Interviewer: The target is a UPF0033 domain-containing protein from Oceanospirillales.

Target sequence: MTDIQVDHTLDAVGLRCPMPLLKTKQALSSLQPKEVLKVVATDAGAKRDIPAFVALTAHRLLDSLEQSELFIFYIEKGE

Starting minibinder: SDLEEFLREARKILGEEEVEAFRDLAELFMEGKYPEEFIERLFEDLLAMIGDEEKARRAKRLFRRFVRRYKRRRRRR

The predicted pose of the binder on its target:
């Protein structure tokens, strides 16, 4: 799963809740189905907010990683 | 529309980034598929992010009005 091809990247570094989630919603609205959004955040709230949001949508969370101080999400645009 | 009216009034109080965040929240609310608790948590986080208590109170009143008007229109349909 680490070989995910990324179509767009959202830089949410330094943003506080709820901004990583809201910008994720924004970015996904401009993608075509099957395109992949990579989200990079530093606020720990994103670990709760982004997976919870995706689970309530047709989008699919392909992977989530925690590297040092970064929280990284790979989200496939749903219908 | 109720959304456009809300945003117009919000721009008189808030910066562009804050207005856009409230637009996103309003859109999530209008989709109607998210638990109210989820929407309420995001709403409170946005209010806290404003920082200025007077601006937050004004934004809160505007958003409550939008929600109230939107629910009334849906009940008539």
């Amino acid at each position: 799963m680490t070989d995910i091809q990324v179509d767009h990247t959202l830089d949410a570094v330094g943003l506080r809740c709820p901004m990583p989630l809201l910008k994720t919603k924004q970015a996904l609205s401009s993608l075509q189905p099957k395109e992949v959004l990579k989200v990079v955040a530093t606020d720990a709230g994103a670990k709760r907010d982004i997976p919870a949001f995706v689970a309530l949508t047709a989008h699919r969370l392909l992977d989530s990683l925690e590297q040092s101080e970064l929280f990284i999400f790979y989200i496939e645009k749903g219908e | 529309s109720d959304l456009e009216e809300f945003l117009r009034e919000a721009r008189k109080i808030l910066g562009e980034e804050e207005v856009e965040a409230f637009r996103d929240l309003a859109e999530l609310f209008m989709e109607g598929k998210y638990p109210e608790e989820f929407i309420e948590r995001l709403f409170e986080d946005l209010l806290a992010m404003i920082g200025d208590e007077e601006k937050a109170r004004r934004a809160k009143r505007l958003f409550r009005r939008f929600v109230r008007r939107y629910k009334r229109r849906r009940r008539r349909r």

Designer: All structures and binding effects here are computed predictions, not measurements.

Interviewer: By your best estimate, does binder Ile50 to Val strengthen, weaken or preserve binding?

Designer: Preserves it, by this estimate. Neither side chain on helix 3 keeps contact with the target. The starting design remains the parent sequence.

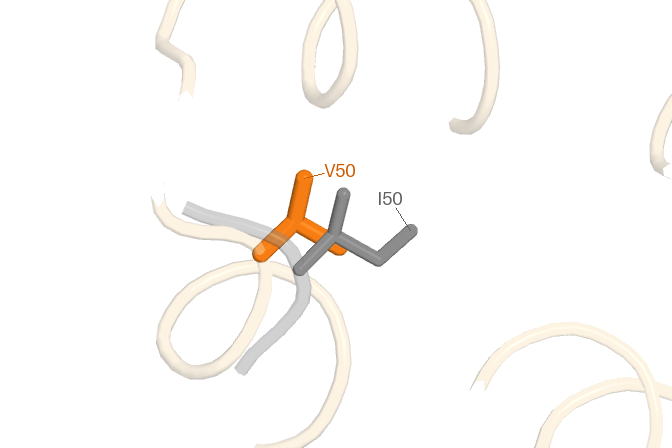
Ile50 to Val, with the old side chain gray and the new orange; target residues, otherwise blue, are too distant to appear. Dashes in these pictures mark polar contacts in a single prediction; a bond that most other predictions lack is treated as absent in the text.

Interviewer: Are Leu28 to Gln and Phe38 to Tyr together expected to enhance or reduce affinity?

Designer: Expected to reduce it sharply. Binder Leu28 lies against target Lys25, and Phe38 against target Leu21 and Phe53. The mutant has no reliable placement, perhaps because both replacements bring polar groups into nonpolar packing.

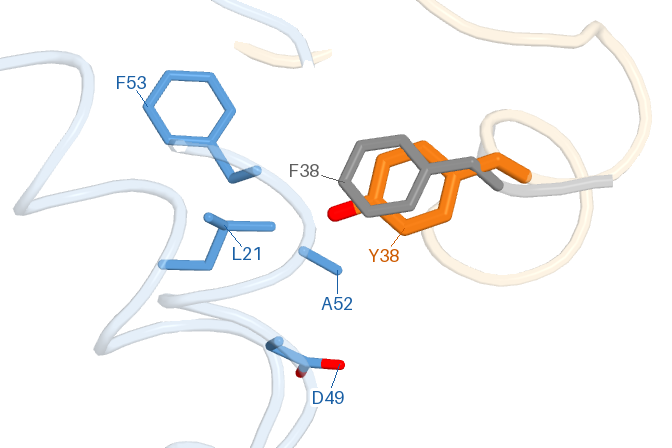
Phe38 to Tyr, overlaid on the parent pose, near target Leu21 and Phe53.

Interviewer: Should Met49 to Phe keep, gain or lose binding?

Designer: Likely to gain binding, and this becomes the parent sequence. Both residues reach from helix 3 to target Met19, but a rigid ring may cover it better. The gain comes despite binder Arg41 losing its salt bridge to target Asp49.

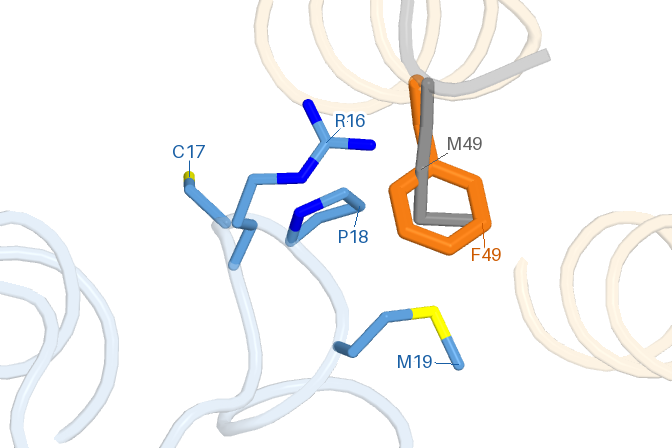
Met49 to Phe beside target Arg16, Cys17, Pro18 and Met19.

Interviewer: Is combining Glu17 to Ile, Asp24 to Glu, Asp45 to Ile and Leu46 to Met likely to hurt?

Designer: Yes, it likely hurts badly. In the parent sequence, Asp24 pairs with target Lys25, while Asp45 and Leu46 cover target Pro18. No convincing binding arrangement emerges, and I cannot single out one replacement.

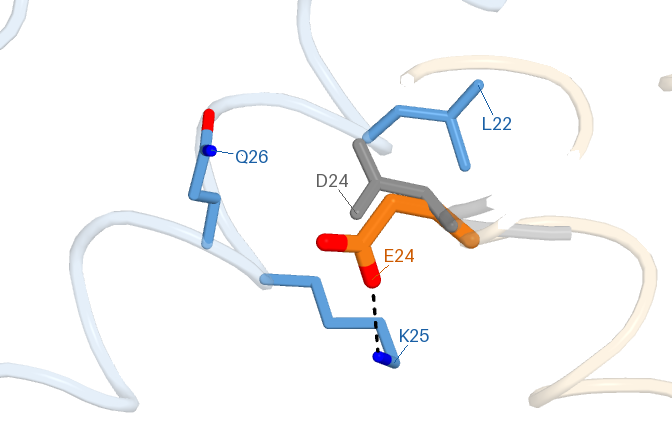
Asp24 to Glu near target Leu22, Lys25 and Gln26.

Interviewer: Is binding enhanced by Leu25 to Gly, Leu28 to Glu, Phe38 to Pro and Asp45 to Thr?

Designer: No, it is predicted to be greatly diminished, with no dependable pose. Glycine and proline may destabilize helices 2 and 3, and the ring facing target Leu21 and Phe53 is gone.

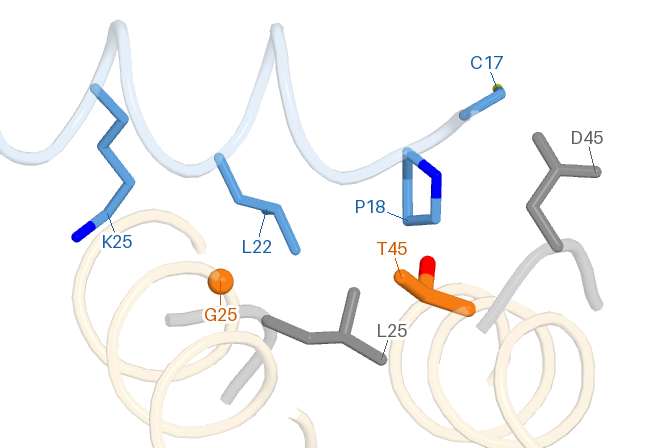
Asp45 to Thr and Leu25 to Gly, overlaid on the parent pose, near target Cys17, Pro18, Leu22 and Lys25.

Interviewer: How would you describe the impact of Glu20 to Gln with Pro35 to Ser?

Designer: Negligible, most likely. Position 20 loses its hydrogen bond to target Gln26, and loop position 35 leaves target Leu56. Binder Lys33 now meets Leu56 and hydrogen-bonds to its backbone, possibly compensating. Neither replacement is kept.

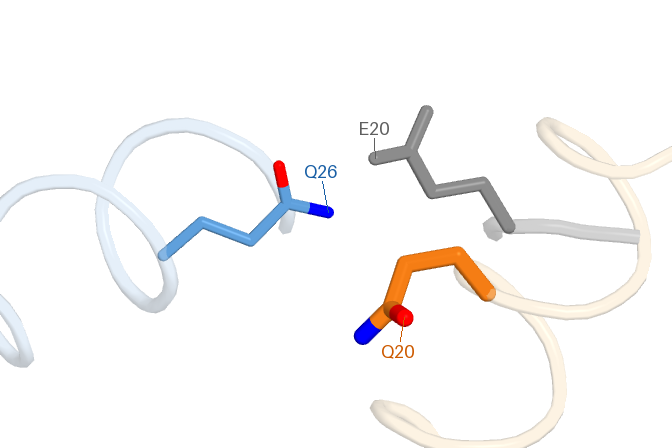
Glu20 to Gln beside target Gln26.

Interviewer: Do Lys12 to Arg, Leu28 to Met, Tyr34 to Phe and Phe38 to Trp strengthen, weaken or preserve binding?

Designer: Strengthen it, by this estimate, and all four enter the parent sequence. Trp38 retains target Leu21 and Phe53, adds Ala52 and Leu56, and hydrogen-bonds to Asp49. Met28 gains target Phe53, Phe34 gains target Thr57, and Arg12 makes no lasting contact. Broader packing plausibly helps, though no replacement is isolated.

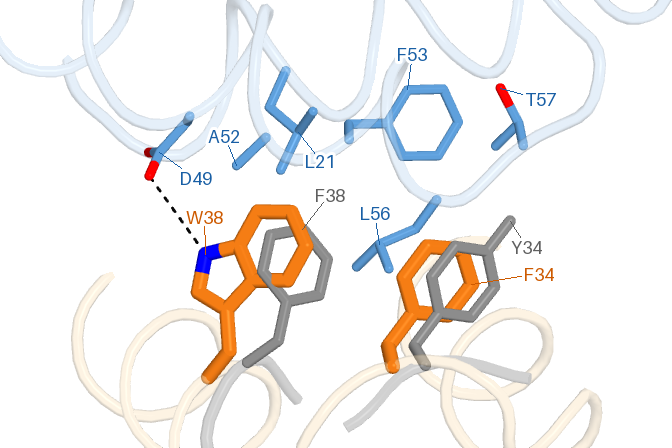
Phe38 to Trp and Tyr34 to Phe among target Leu21, Asp49, Ala52, Phe53, Leu56 and Thr57.

Interviewer: Is the mutant with Glu20 to Asn, Ala21 to Leu, Phe29 to Val and Trp38 to Phe affinity-enhancing or affinity-reducing?

Designer: Expected to be reducing. The smaller ring gives up target Asp49, Ala52 and Leu56. That may be the cost, although the new leucine could also crowd target Met19 and Leu22.

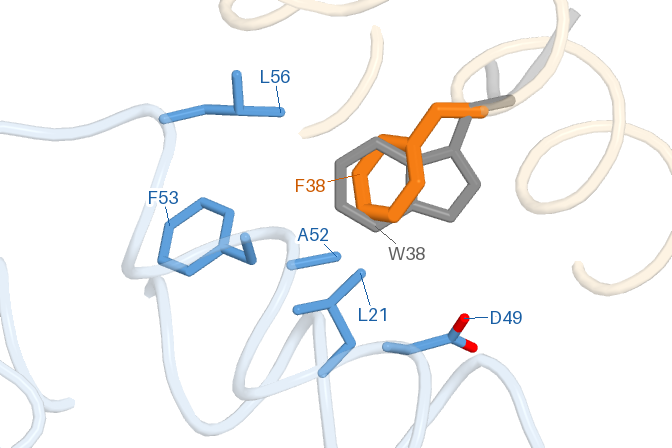
Trp38 to Phe near target Leu21, Asp49, Ala52, Phe53 and Leu56.

Interviewer: Would Ala21 to Arg keep, gain or lose binding?

Designer: Likely to lose a great deal. This helix 2 position still touches target Met19, but binder Glu17 loses its salt bridge to target Lys23, and Asp24 its packing against target Lys25 and Gln26. A long, charged residue probably disturbs a close fit.

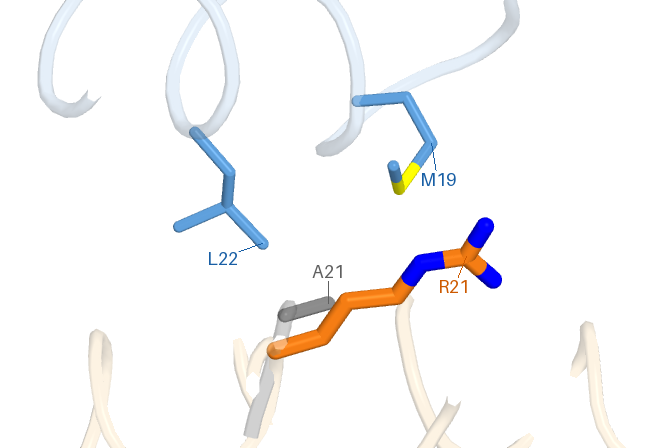
Ala21 to Arg beside target Met19 and Leu22.

Interviewer: Is Leu42 to Met likely to hurt the interaction?

Designer: Yes, it likely does. This helix 3 residue keeps target Leu21 and adds Pro18, so the contacts leave the decline unexplained.

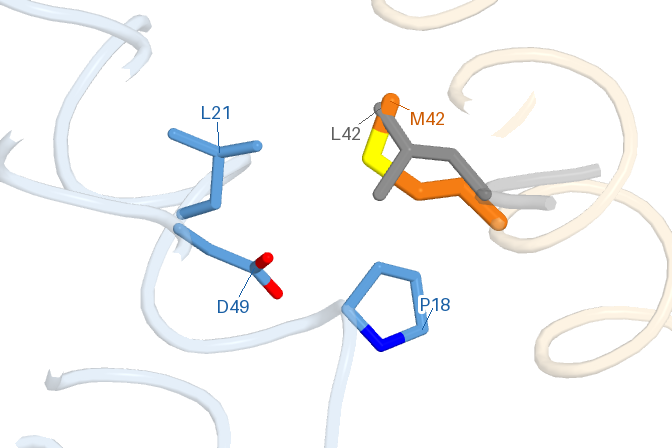
Leu42 to Met near target Pro18, Leu21 and Asp49.

Interviewer: Is binding enhanced by Phe34 to Asn?

Designer: No, diminished in the prediction. The loop's ring covers target Phe53, Leu56 and Thr57, whereas asparagine only grazes Leu56. Binder Met28 also loses target Phe53. This largely nonpolar patch seems to need a broad side chain.

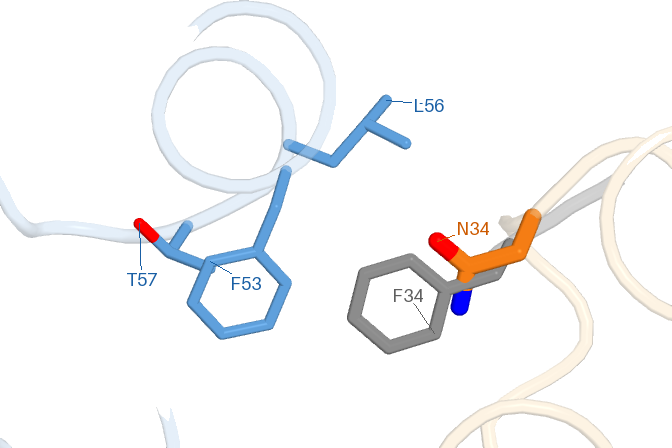
Phe34 to Asn beside target Phe53, Leu56 and Thr57.

Interviewer: What is the impact of Glu17 to Gln, Lys33 to Arg, Pro35 to His and Leu42 to Phe?

Designer: Strongly negative, most likely. The mutant cannot be placed with confidence. Removing the charge paired with target Lys23 or crowding target Leu21 could contribute.

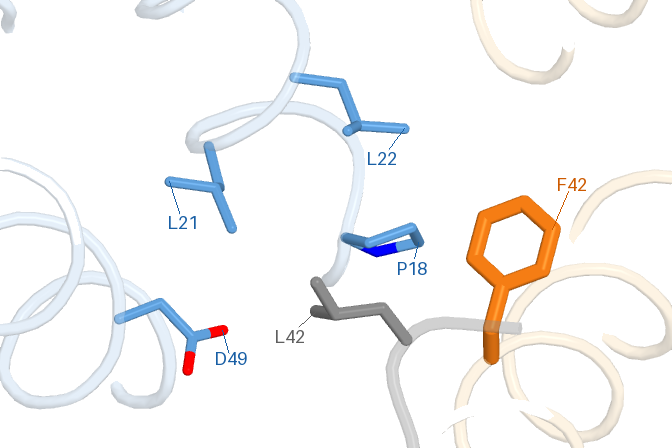
Leu42 to Phe, overlaid on the parent pose, near target Pro18, Leu21 and Leu22.

Interviewer: Does Asp24 to Phe strengthen, weaken or preserve binding?

Designer: Weakens it greatly, by this estimate. The ring on helix 2 reaches target Leu22 but forfeits the salt bridge to Lys25 and hydrogen bond to Gln26. Binder Trp38 also loses its bond to target Asp49. Nonpolar bulk apparently cannot replace those interactions.

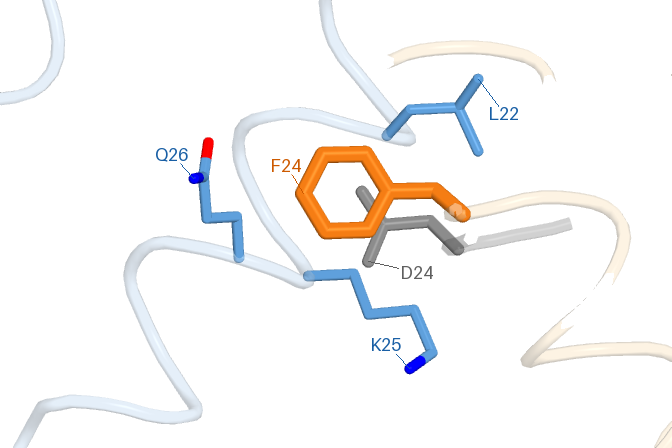
Asp24 to Phe near target Leu22, Lys25 and Gln26.

Interviewer: Is Glu17 to Gln with Asp24 to Thr expected to enhance or reduce affinity?

Designer: Expected to do neither, so the parent sequence stands. Thr24 keeps the hydrogen bond to target Gln26 and adds Leu22, while binder Glu31 takes over the salt bridge to target Lys25. Gln17 loses target Met19 and Lys23, possibly cancelling a benefit.

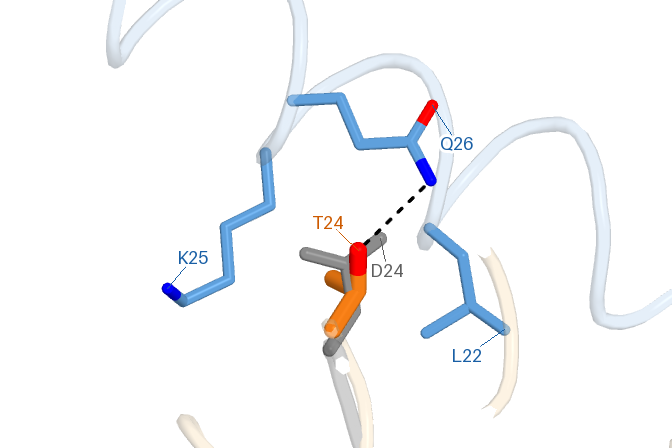
Asp24 to Thr near target Leu22, Lys25 and Gln26.

Interviewer: Should Asp24 to Thr with Lys33 to Asn keep, gain or lose binding?

Designer: Likely to gain binding, and both join the parent sequence. Thr24 and Glu31 behave as in the previous mutant, but Glu17 retains its target contacts, which may explain the difference. Asn33 only brushes target Leu56, though it could contribute. Trp38's hydrogen bond to target Asp49 disappears, so that bond seems dispensable.

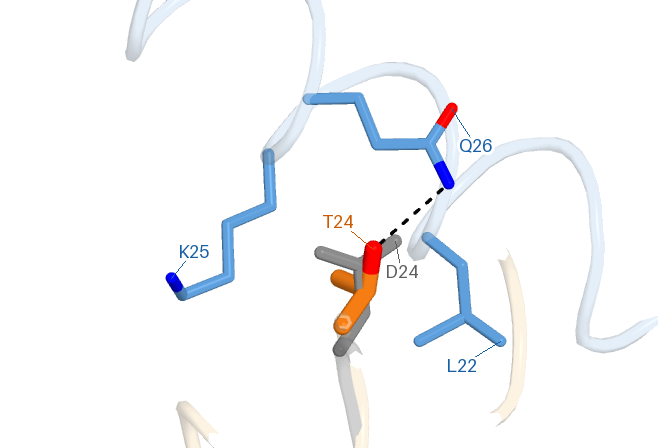
Asp24 to Thr beside target Leu22, Lys25 and Gln26.

Interviewer: Are Ala21 to Val and Thr24 to Trp together likely to hurt?

Designer: Yes, they likely hurt severely. Both touch more target residues, valine adding Pro18 and Leu22, and tryptophan Leu21 and Phe53. However, binder positions 20 and 24 lose their hydrogen bonds to target Gln26, suggesting that the bulk shifts helix 2.

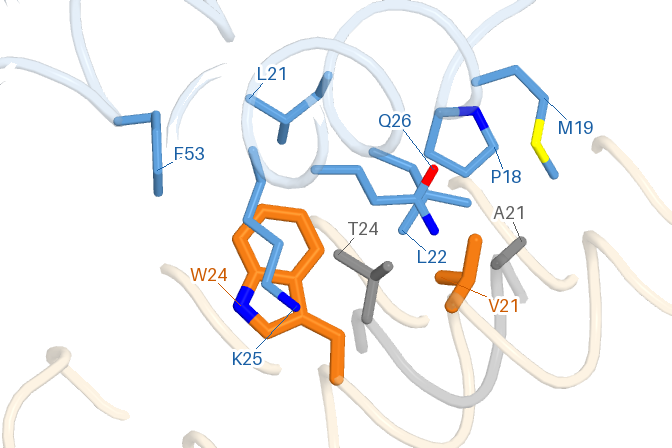
Thr24 to Trp and Ala21 to Val among target Met19, Leu22, Lys25, Gln26 and Phe53.

Interviewer: Is binding enhanced by Thr24 to Leu, Trp38 to Phe, Ala48 to Ser and Phe49 to Met?

Designer: No, predicted binding is diminished. Leu24 cannot hydrogen-bond to target Gln26 through its side chain, Phe38 loses target Asp49 and Ala52, and Met49 reverses an earlier gain. Binder Glu17 also loses target Met19 and Lys23. Any of these could matter.

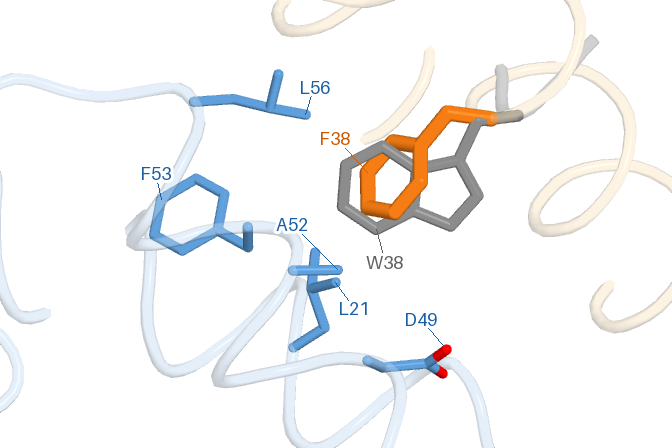
Trp38 to Phe near target Leu21, Asp49, Ala52, Phe53 and Leu56.

Interviewer: How would you describe the impact of Ala21 to Ser with Asp45 to Asn?

Designer: Negligible, most likely, and neither is kept. Serine stays small, only skimming target Met19, and Asn45 holds the same packing against target Cys17 and Pro18, suggesting that its charge is unnecessary.

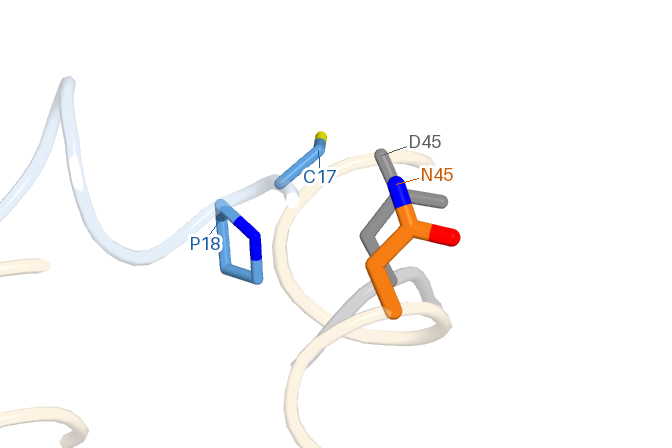
Asp45 to Asn beside target Cys17 and Pro18.

Interviewer: Which design is best overall?

Designer: The one carrying Lys12 to Arg, Asp24 to Thr, Leu28 to Met, Lys33 to Asn, Tyr34 to Phe, Phe38 to Trp and Met49 to Phe. It is predicted to bind far better than the start, with a confidently modelled interface.

Its sequence is: SDLEEFLREARRILGEEEVEAFRTLAEMFMEGNFPEEWIERLFEDLLAFIGDEEKARRAKRLFRRFVRRYKRRRRRR

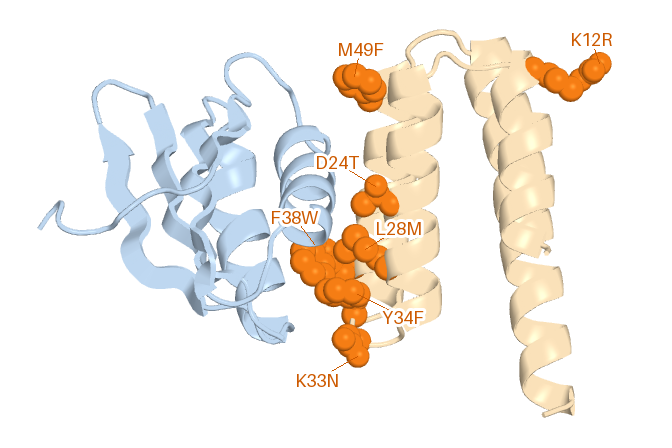
The final complex, with the target pale blue, the binder pale orange and side chains differing from the start as orange spheres.

Interviewer: What does this target want from a binder?

Designer: The predictions favor aromatic rings at three binder positions: Trp38 spanning target Leu21, Ala52, Phe53 and Leu56, Phe34 on the same patch, and Phe49 against target Met19. Binder Leu42 and Leu46 add nonpolar packing on target Leu21, Pro18 and Leu22.

Along helix 2, they favor a small residue at 21, a compact polar one at 24 bonding to target Gln26, and Met28 against target Lys25, with Glu17 and Glu31 pairing with target Lys23 and Lys25. They disfavor bulk at binder positions 21 and 24, a small polar residue at 34, methionine at 42 and, less certainly, helix-breaking residues. Extra contacts alone do not ensure better predicted binding.